Client: The target is a ParB/Sulfiredoxin domain-containing protein from Streptomyces. Its site mixes aromatic rings with acidic side chains, many on loops. How can a binder cover the greasy parts while still satisfying the charges?

The target sequence is: MNNQRTMSLAKLLREFAPVEQLQTPGHSWDTEAAWLKTNHPRRLARVRRSIERLGIEDPIQLCYGHPDCGTERHVVDGHHRIVIARDLGIKRLPVGDAWAPGADWFMGASDQLGDDPEEATP

My starting 65-residue minibinder is: SSKDIKRLKYYTTLGLDIIERGKPGTDNFKKTAKKIIKLLEKINPKDLSDKVKKFAKEVLDVAKQ

Backbone model:
């Protein structure tokens, strides 16, 4: 039985910040979406195709506040999925606690800098 | 510990994001790099994947500039 926790997109956007807001006051989900659309258009397209075929399979990884990495509620992994979900009108997303045992979310951010063809092109 | 590895992954991810957004001269980046260094001193390198080691090194190389 799949007991995947979900959260409404509206609640997620209201209660959890994109991680960049921790260092850039005023950074919003609109600002994050614009940045991703400008800087990661091919990755957004891949994520969109995957969601259109399969839905959102990997939970959005949330931080509810953690003394070692930030006290504010923010998204740790899943920014591309959130932006695509909003564009597609998806109302509920699978979510998890990034600090729970078994959560695995490292690869998303690293793909932005080294291995994505968009990142390698000036 | 597994918590220390997860902390290292978090700070490495944050450091890579700061670099990509053009902000490695900030106090937040310097603090992030210091946390990566302290965690690498605690963690047995055998317990880290090659990818985690590679990306942590990339953040620290930028921090040295």
């Amino acid at each position: 039985m799949n007991n995947q926790r979900t959260m409404s997109l509206a609640k997620l956007l209201r209660e959890f910040a994109p991680v960049e807001q921790l260092q850039t006051p005023g950074h919003s989900w609109d600002t994050e979406a614009a940045w991703l659309k400008t800087n990661h258009p091919r990755r957004l397209a891949r994520v969109r195709r995957s969601i259109e075929r399969l839905g959102i399979e990997d939970p959005i990884q949330l931080c509810y506040g953690h003394p070692d990495c930030g006290t504010e509620r923010h998204v740790v992994d899943g920014h591309h999925r959130i932006v695509i979900a909003r564009d597609l009108g998806i109302k509920r997303l699978p979510v998890g606690d990034a600090w729970a045992p078994g959560a695995d979310w490292f690869m998303g951010a690293s793909d932005q800098l080294g291995d994505d063809p968009e990142e390698a092109t000036p | 510990s597994s918590k220390d590895i997860k902390r290292l992954k978090y700070y490495t991810t944050l450091g890579l994001d700061i670099i990509e957004r053009g902000k490695p001269g900030t106090d937040n980046f310097k603090k992030t790099a210091k946390k990566i260094i302290k965690l690498l001193e605690k963690i047995n390198p055998k317990d880290l994947s090659d990818k985690v080691k590679k990306f942590a090194k990339e953040v620290l190389d930028v921090a040295k500039q």

Consultant: Each step can be judged against the best design so far. All structures and outcomes here are computed, so real binding may differ.

Client: Should mutating the binder's Y to F at position 11, N to L at 28 and K to Q at 54 weaken binding?

Consultant: Yes, it is predicted to be worse. Without its hydroxyl, F11 loses the hydrogen bond to the target's D68 backbone. L28 settles against target L22 and Q23, while position 54 makes no lasting contact. The lost bond may matter, but the mutations came together.

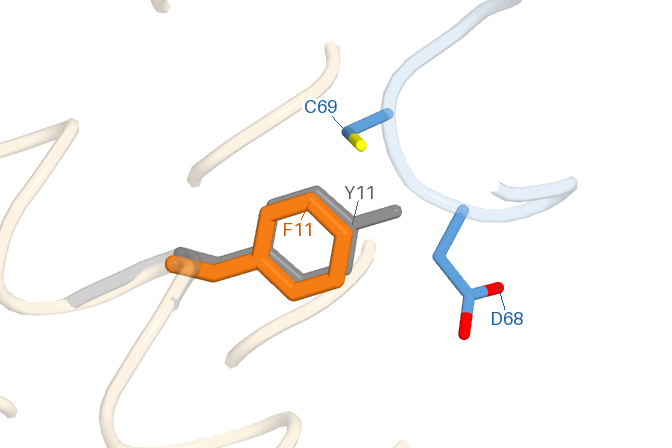
Y to F at position 11 near target D68 and C69, with the old side chain gray, the new one orange and target residues blue. These views use one predicted model apiece and draw its polar contacts as dashes; the text counts only contacts that most of the models share.

Client: How does the binder compare after K to M at position 6, Y to W at 10 and K to E at 51?

Consultant: It is predicted to bind better, so all three carry forward. M6 gives up backbone hydrogen bonds but stays against target W99. The larger W10 reaches target V19 and L22 and bonds to the D68 backbone, while E51 adds target M107. Broader nonpolar contact may explain the gain.

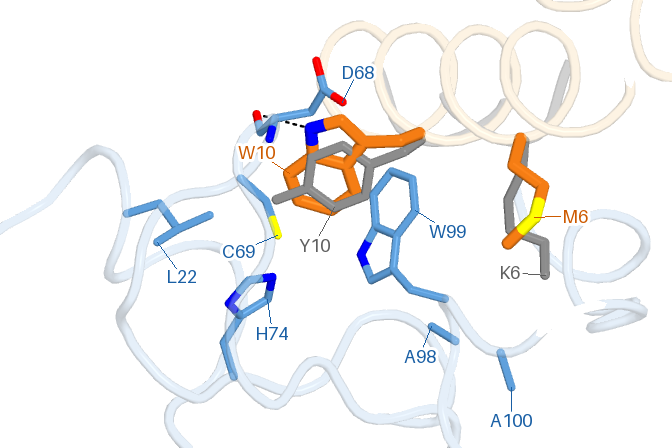
Y to W at position 10 and K to M at 6, with target L22, D68, H74 and W99.

Client: R to K at position 21: gain, loss or wash?

Consultant: A large predicted loss. R21, on the binder's first helix, lies against target E20 and W35 and forms a salt bridge with E32. With lysine, the complex cannot be modelled reliably. Charge is conserved, so arginine's reach and flat guanidinium group probably matter.

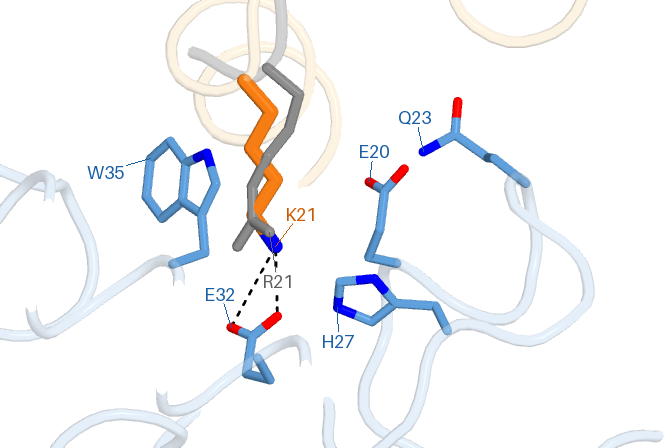
R to K at position 21, with target E20, E32 and W35.

Client: Does R to F at position 7 hurt or help?

Consultant: It is expected to hurt. The ring touches target H66 and W99 but cannot replace the salt bridge to D68, and the binder's W10 and Y11 lose their hydrogen bonds to D68 too. That acid seems to need polar partners.

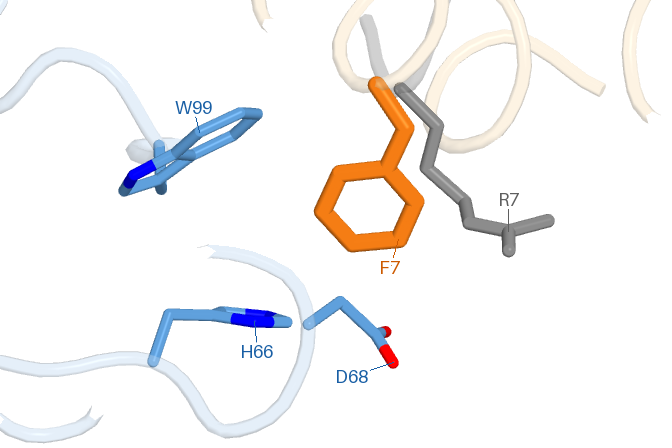
R to F at position 7, with target H66, D68 and W99.

Client: Should I prioritize K to V at position 9, E to L at 20 and V to G at 52?

Consultant: No, predicted binding falls sharply, and no dependable pose emerges. The binder's K9 and V52 had covered target F106, and its E20 had met W35 and hydrogen-bonded to H40. Any of these losses could be responsible.

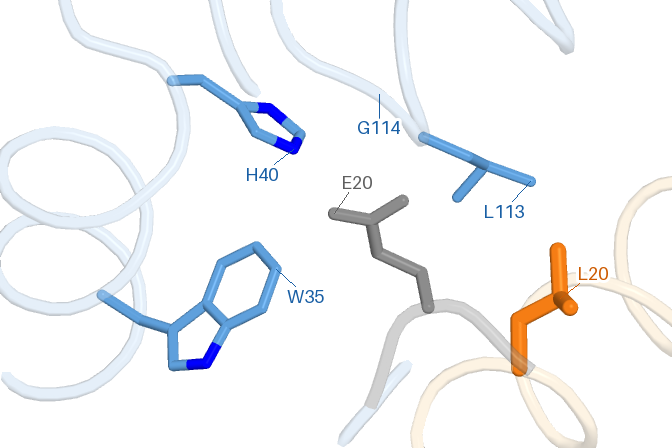
E to L at position 20, laid onto the earlier design's pose, with target W35 and H40.

Client: Would T to R at position 13 make binding worse?

Consultant: No, it should bind better in the model, and we keep it. Threonine only grazed the target. Arginine reaches a salt bridge with target D77, lies along W105 and F106, and hydrogen-bonds to their backbone and that of V76. It appears to suit both the acid and the rings.

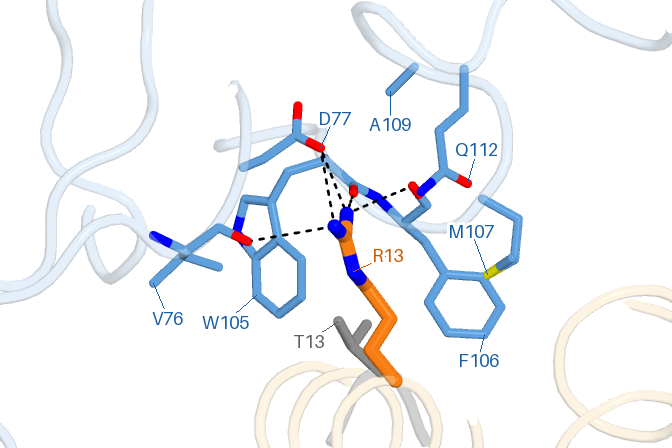
T to R at position 13, with target V76, D77, W105 and F106.

Client: Where do R to H at position 13, E to R at 20 and F to H at 55 leave us?

Consultant: With far worse predicted binding. H13 loses the bridge to target D77, R20 abandons target W35 and H40 for the Q112 backbone, and H55 loses target M107. The blame cannot be divided.

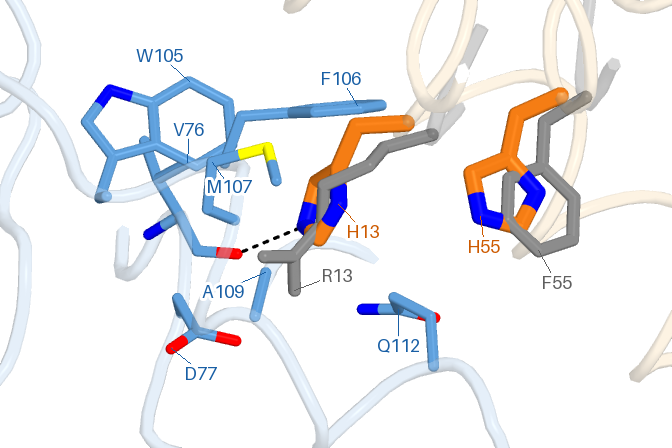
R to H at position 13 and F to H at 55, with target D77, F106 and M107.

Client: What about W to Y at position 10, Y to H at 11 and D to R at 17?

Consultant: A predicted gain, making this the best design so far. Y10 trades target V19 and L22 for W105 and a hydrogen bond to H74, while H11 keeps the bond to target D68. R17 rests against target V19 and removes a negative charge near the target's E20. Relieved repulsion is plausible, though untested alone.

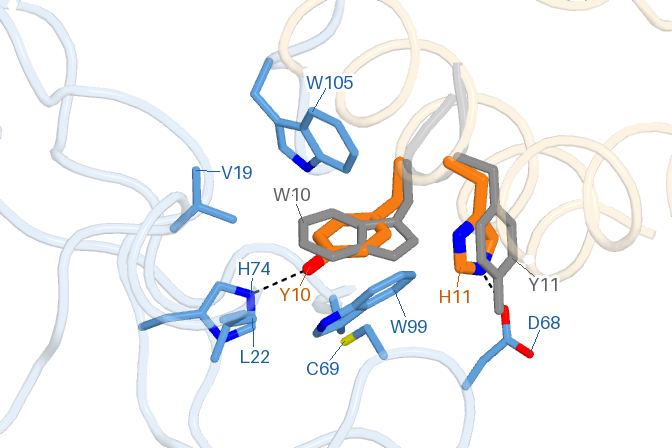
W to Y at position 10 and Y to H at 11, with target D68, H74 and W105.

Client: Do K to Y at position 9, L to Q at 14 and N to H at 28 help or hurt?

Consultant: They hurt badly in the prediction. Y9 loses target W105, Q14 no longer rests against target Q23, and H28 drops the hydrogen bond to that glutamine. The interface may be loosening at both patches.

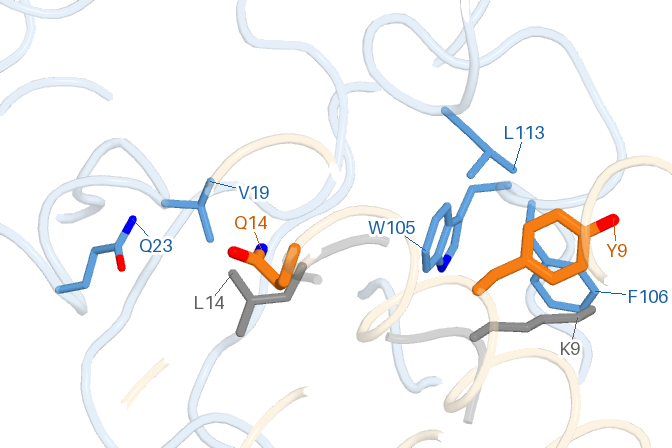
K to Y at position 9 and L to Q at 14, with target Q23, W105 and F106.

Client: Is R to A at position 21 worth making?

Consultant: No, expected binding drops steeply. A methyl group hardly reaches target W35 and cannot form the salt bridges to target E20 and E32. The binder's R17 shifts toward E20 and W35, apparently without compensating.

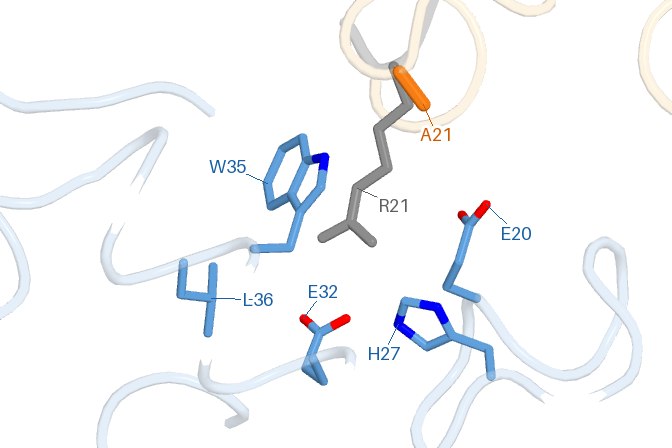
R to A at position 21, with target E20, E32 and W35.

Client: Should E to D at position 51 set us back?

Consultant: No, predicted binding is about the same, and E51 stays. The shorter side chain, on the binder's third helix, nearly loses touch with target F106 and M107, suggesting those contacts contribute little.

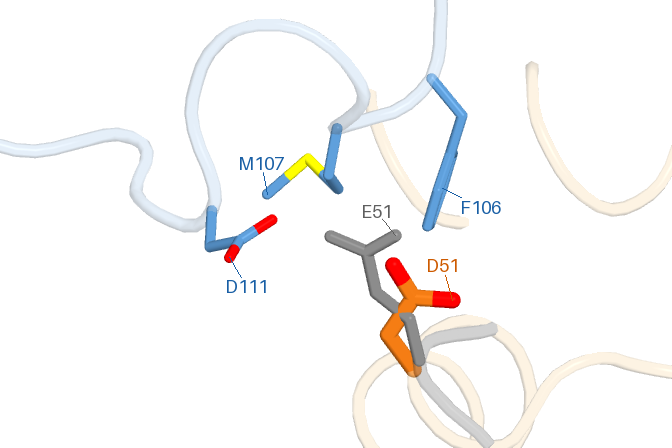
E to D at position 51, with target F106 and M107.

Client: How do M to F at position 6, K to S at 9 and R to K at 21 compare?

Consultant: Far worse, by prediction. F6 still meets target W99, but S9 loses W105, and K21 bridges to target E32 while losing the bridge to E20. The binder's E51 and F55 also leave target F106. Lysine at 21 fared badly alone, making it a likely contributor.

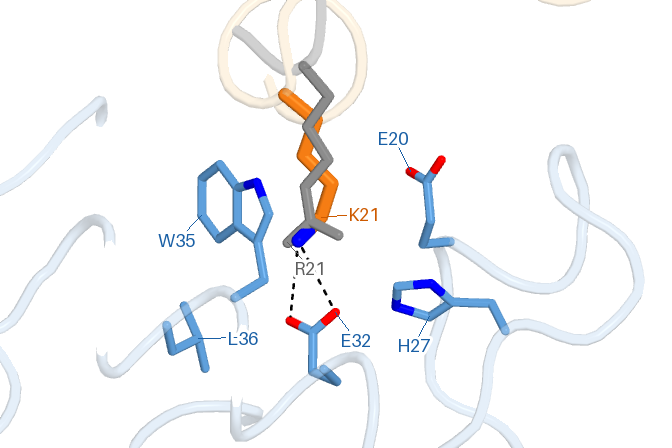
R to K at position 21, with target E20, E32 and W35.

Client: Y to L at position 10, T to Y at 12 and L to M at 16: gain or loss?

Consultant: A large computed loss. L10 loses target H74 and W105, Y12 leaves target F106, and M16 exchanges target M107 for L113. Leucine may fill the aromatic pocket poorly, though it is not the only suspect.

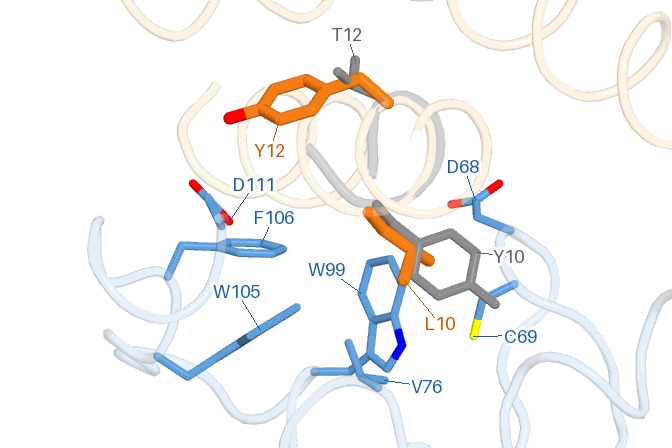
Y to L at position 10 and T to Y at 12, with target W99, W105 and F106.

Client: Does E to I at position 51 help or hurt?

Consultant: Neither, in the model. Isoleucine keeps target M107 and loses F106, so removing the charge brings no evident benefit.

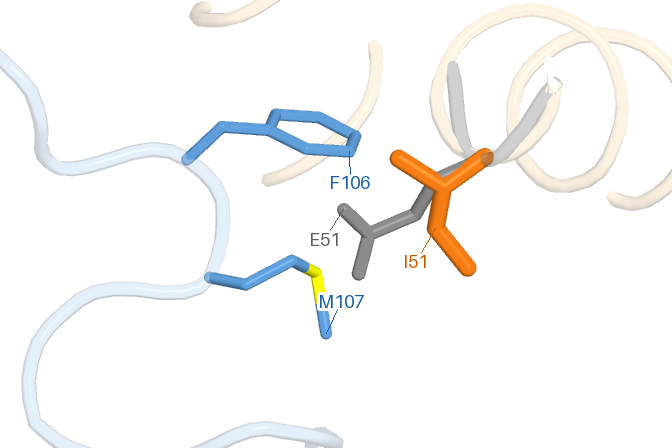
E to I at position 51, with target F106 and M107.

Client: Should I prioritize E to L at position 51?

Consultant: There is no particular reason to, as predicted binding is essentially unchanged. Leucine keeps target F106 and loses M107. The position seems tolerant, and E51 remains.

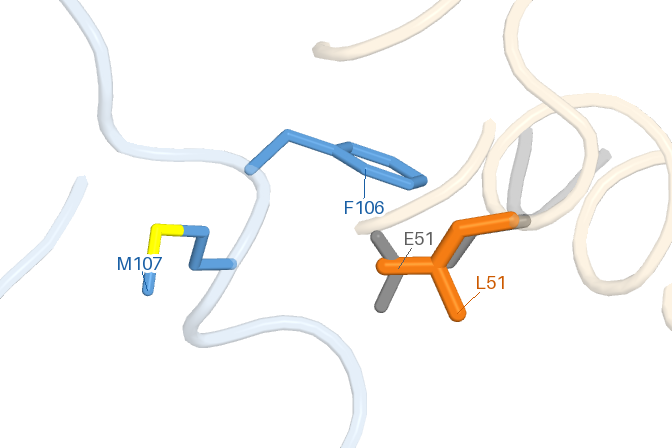
E to L at position 51, with target F106 and M107.

Client: Would R to K at position 7, Y to W at 10 and N to L at 28 bind worse?

Consultant: No, they are predicted to bind comparably, so we keep the existing design. K7 preserves the salt bridge to target D68, and W10 still hydrogen-bonds to target H74. L28 swaps a hydrogen bond with target Q23 for contact with L22. Much of the chemistry survives, although opposing effects could cancel.

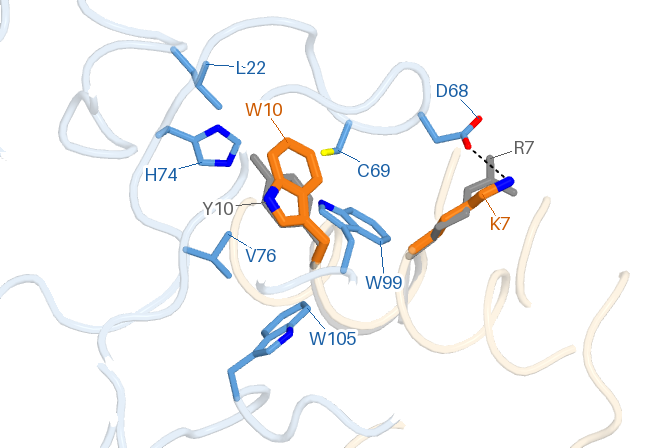
Y to W at position 10 and R to K at 7, with target D68, H74 and W99.

Client: What follows from R to S at position 13, R to G at 17 and F to V at 55?

Consultant: Weaker predicted binding. S13 loses target D77, W105 and F106, G17 leaves V19, and V55 retains only M107. These smaller residues probably leave too much of the target uncovered.

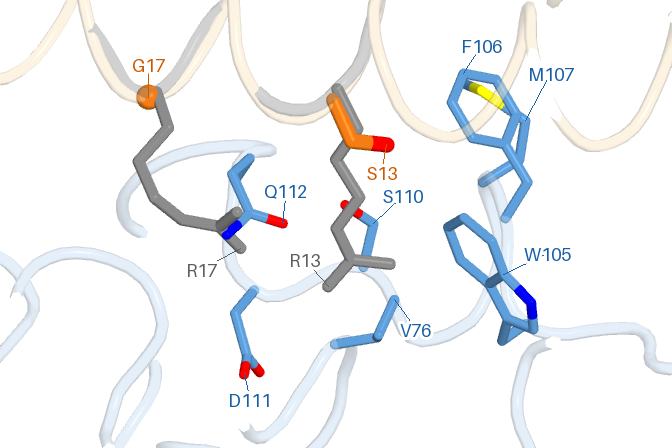
R to S at position 13 and R to G at 17, with target W105, F106 and Q112.

Client: And Y to L at position 10, R to M at 13 and E to S at 20?

Consultant: A heavy predicted loss. L10 loses target C69, H74 and V76, M13 cannot pair with target D77, and S20 lets go of target W35 and H40. Polar anchors disappear along the first helix, so none can be singled out.

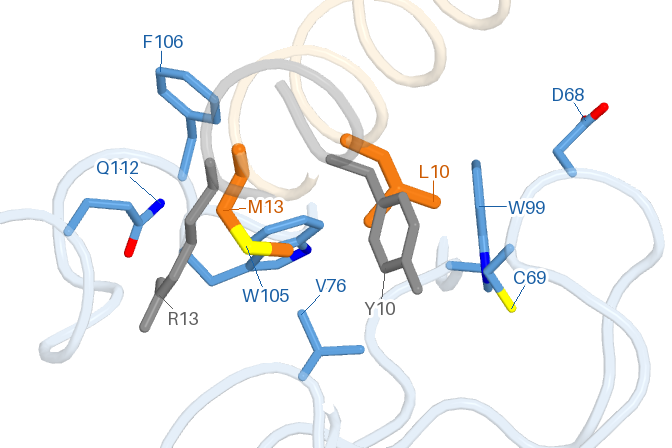
R to M at position 13 and Y to L at 10, with target C69, V76, W105 and F106.

Client: Do M to F at position 6, K to Y at 9 and F to D at 55 hurt or help?

Consultant: They are expected to hurt. F6 spreads onto target A98, W105 and F106, and Y9 keeps lysine's partners. However, D55 leaves target F106 and M107, and the binder's R13 loses its hydrogen bond to the W105 backbone. Those losses may outweigh the added aromatic contact.

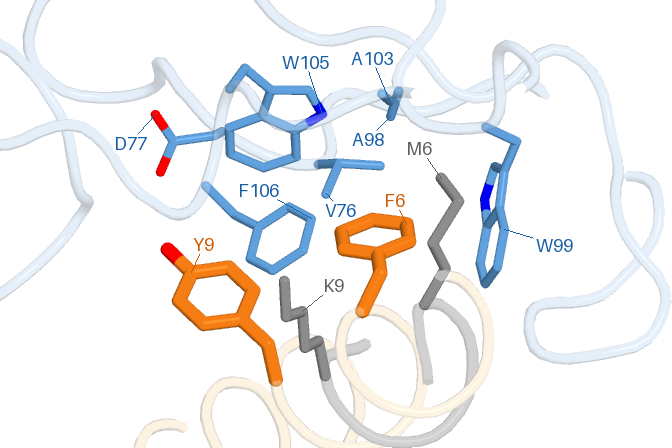
M to F at position 6 and K to Y at 9, with target A98, W99, W105 and F106.

Client: Which design comes out best overall?

Consultant: The one from step 8, predicted to bind far better than the start, with a confidently modelled interface. It differs by M6, H11, R13, R17 and E51.

Its sequence is: SSKDIMRLKYHTRLGLRIIERGKPGTDNFKKTAKKIIKLLEKINPKDLSDEVKKFAKEVLDVAKQ

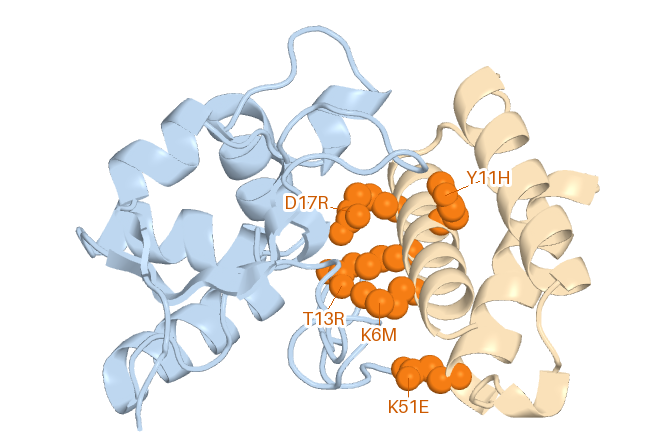
The final complex, with the target pale blue, the binder pale orange and side chains that differ from the start as orange spheres.

Client: So what does this target want from a binder?

Consultant: The predictions favor a first helix that pairs charges with the target's acids while covering its rings. Single mutations give the clearest support to arginine at binder position 21, facing target E20, E32 and W35, and at 13, facing D77, W105 and F106. They also support a positive charge at 7, beside target D68.

Grouped mutations suggest tyrosine or tryptophan at binder position 10, a hydrogen-bonding group at 11, arginine rather than aspartate at 17, and glutamate at 20 for target W35 and H40. They also lean toward keeping the binder's K9 and F55 against target F106, whereas position 51 accepts acidic or aliphatic residues. The predictions argue against lysine or alanine at 21, and against trading a salt bridge or hydrogen bond for nonpolar bulk at 7, 13 or 20.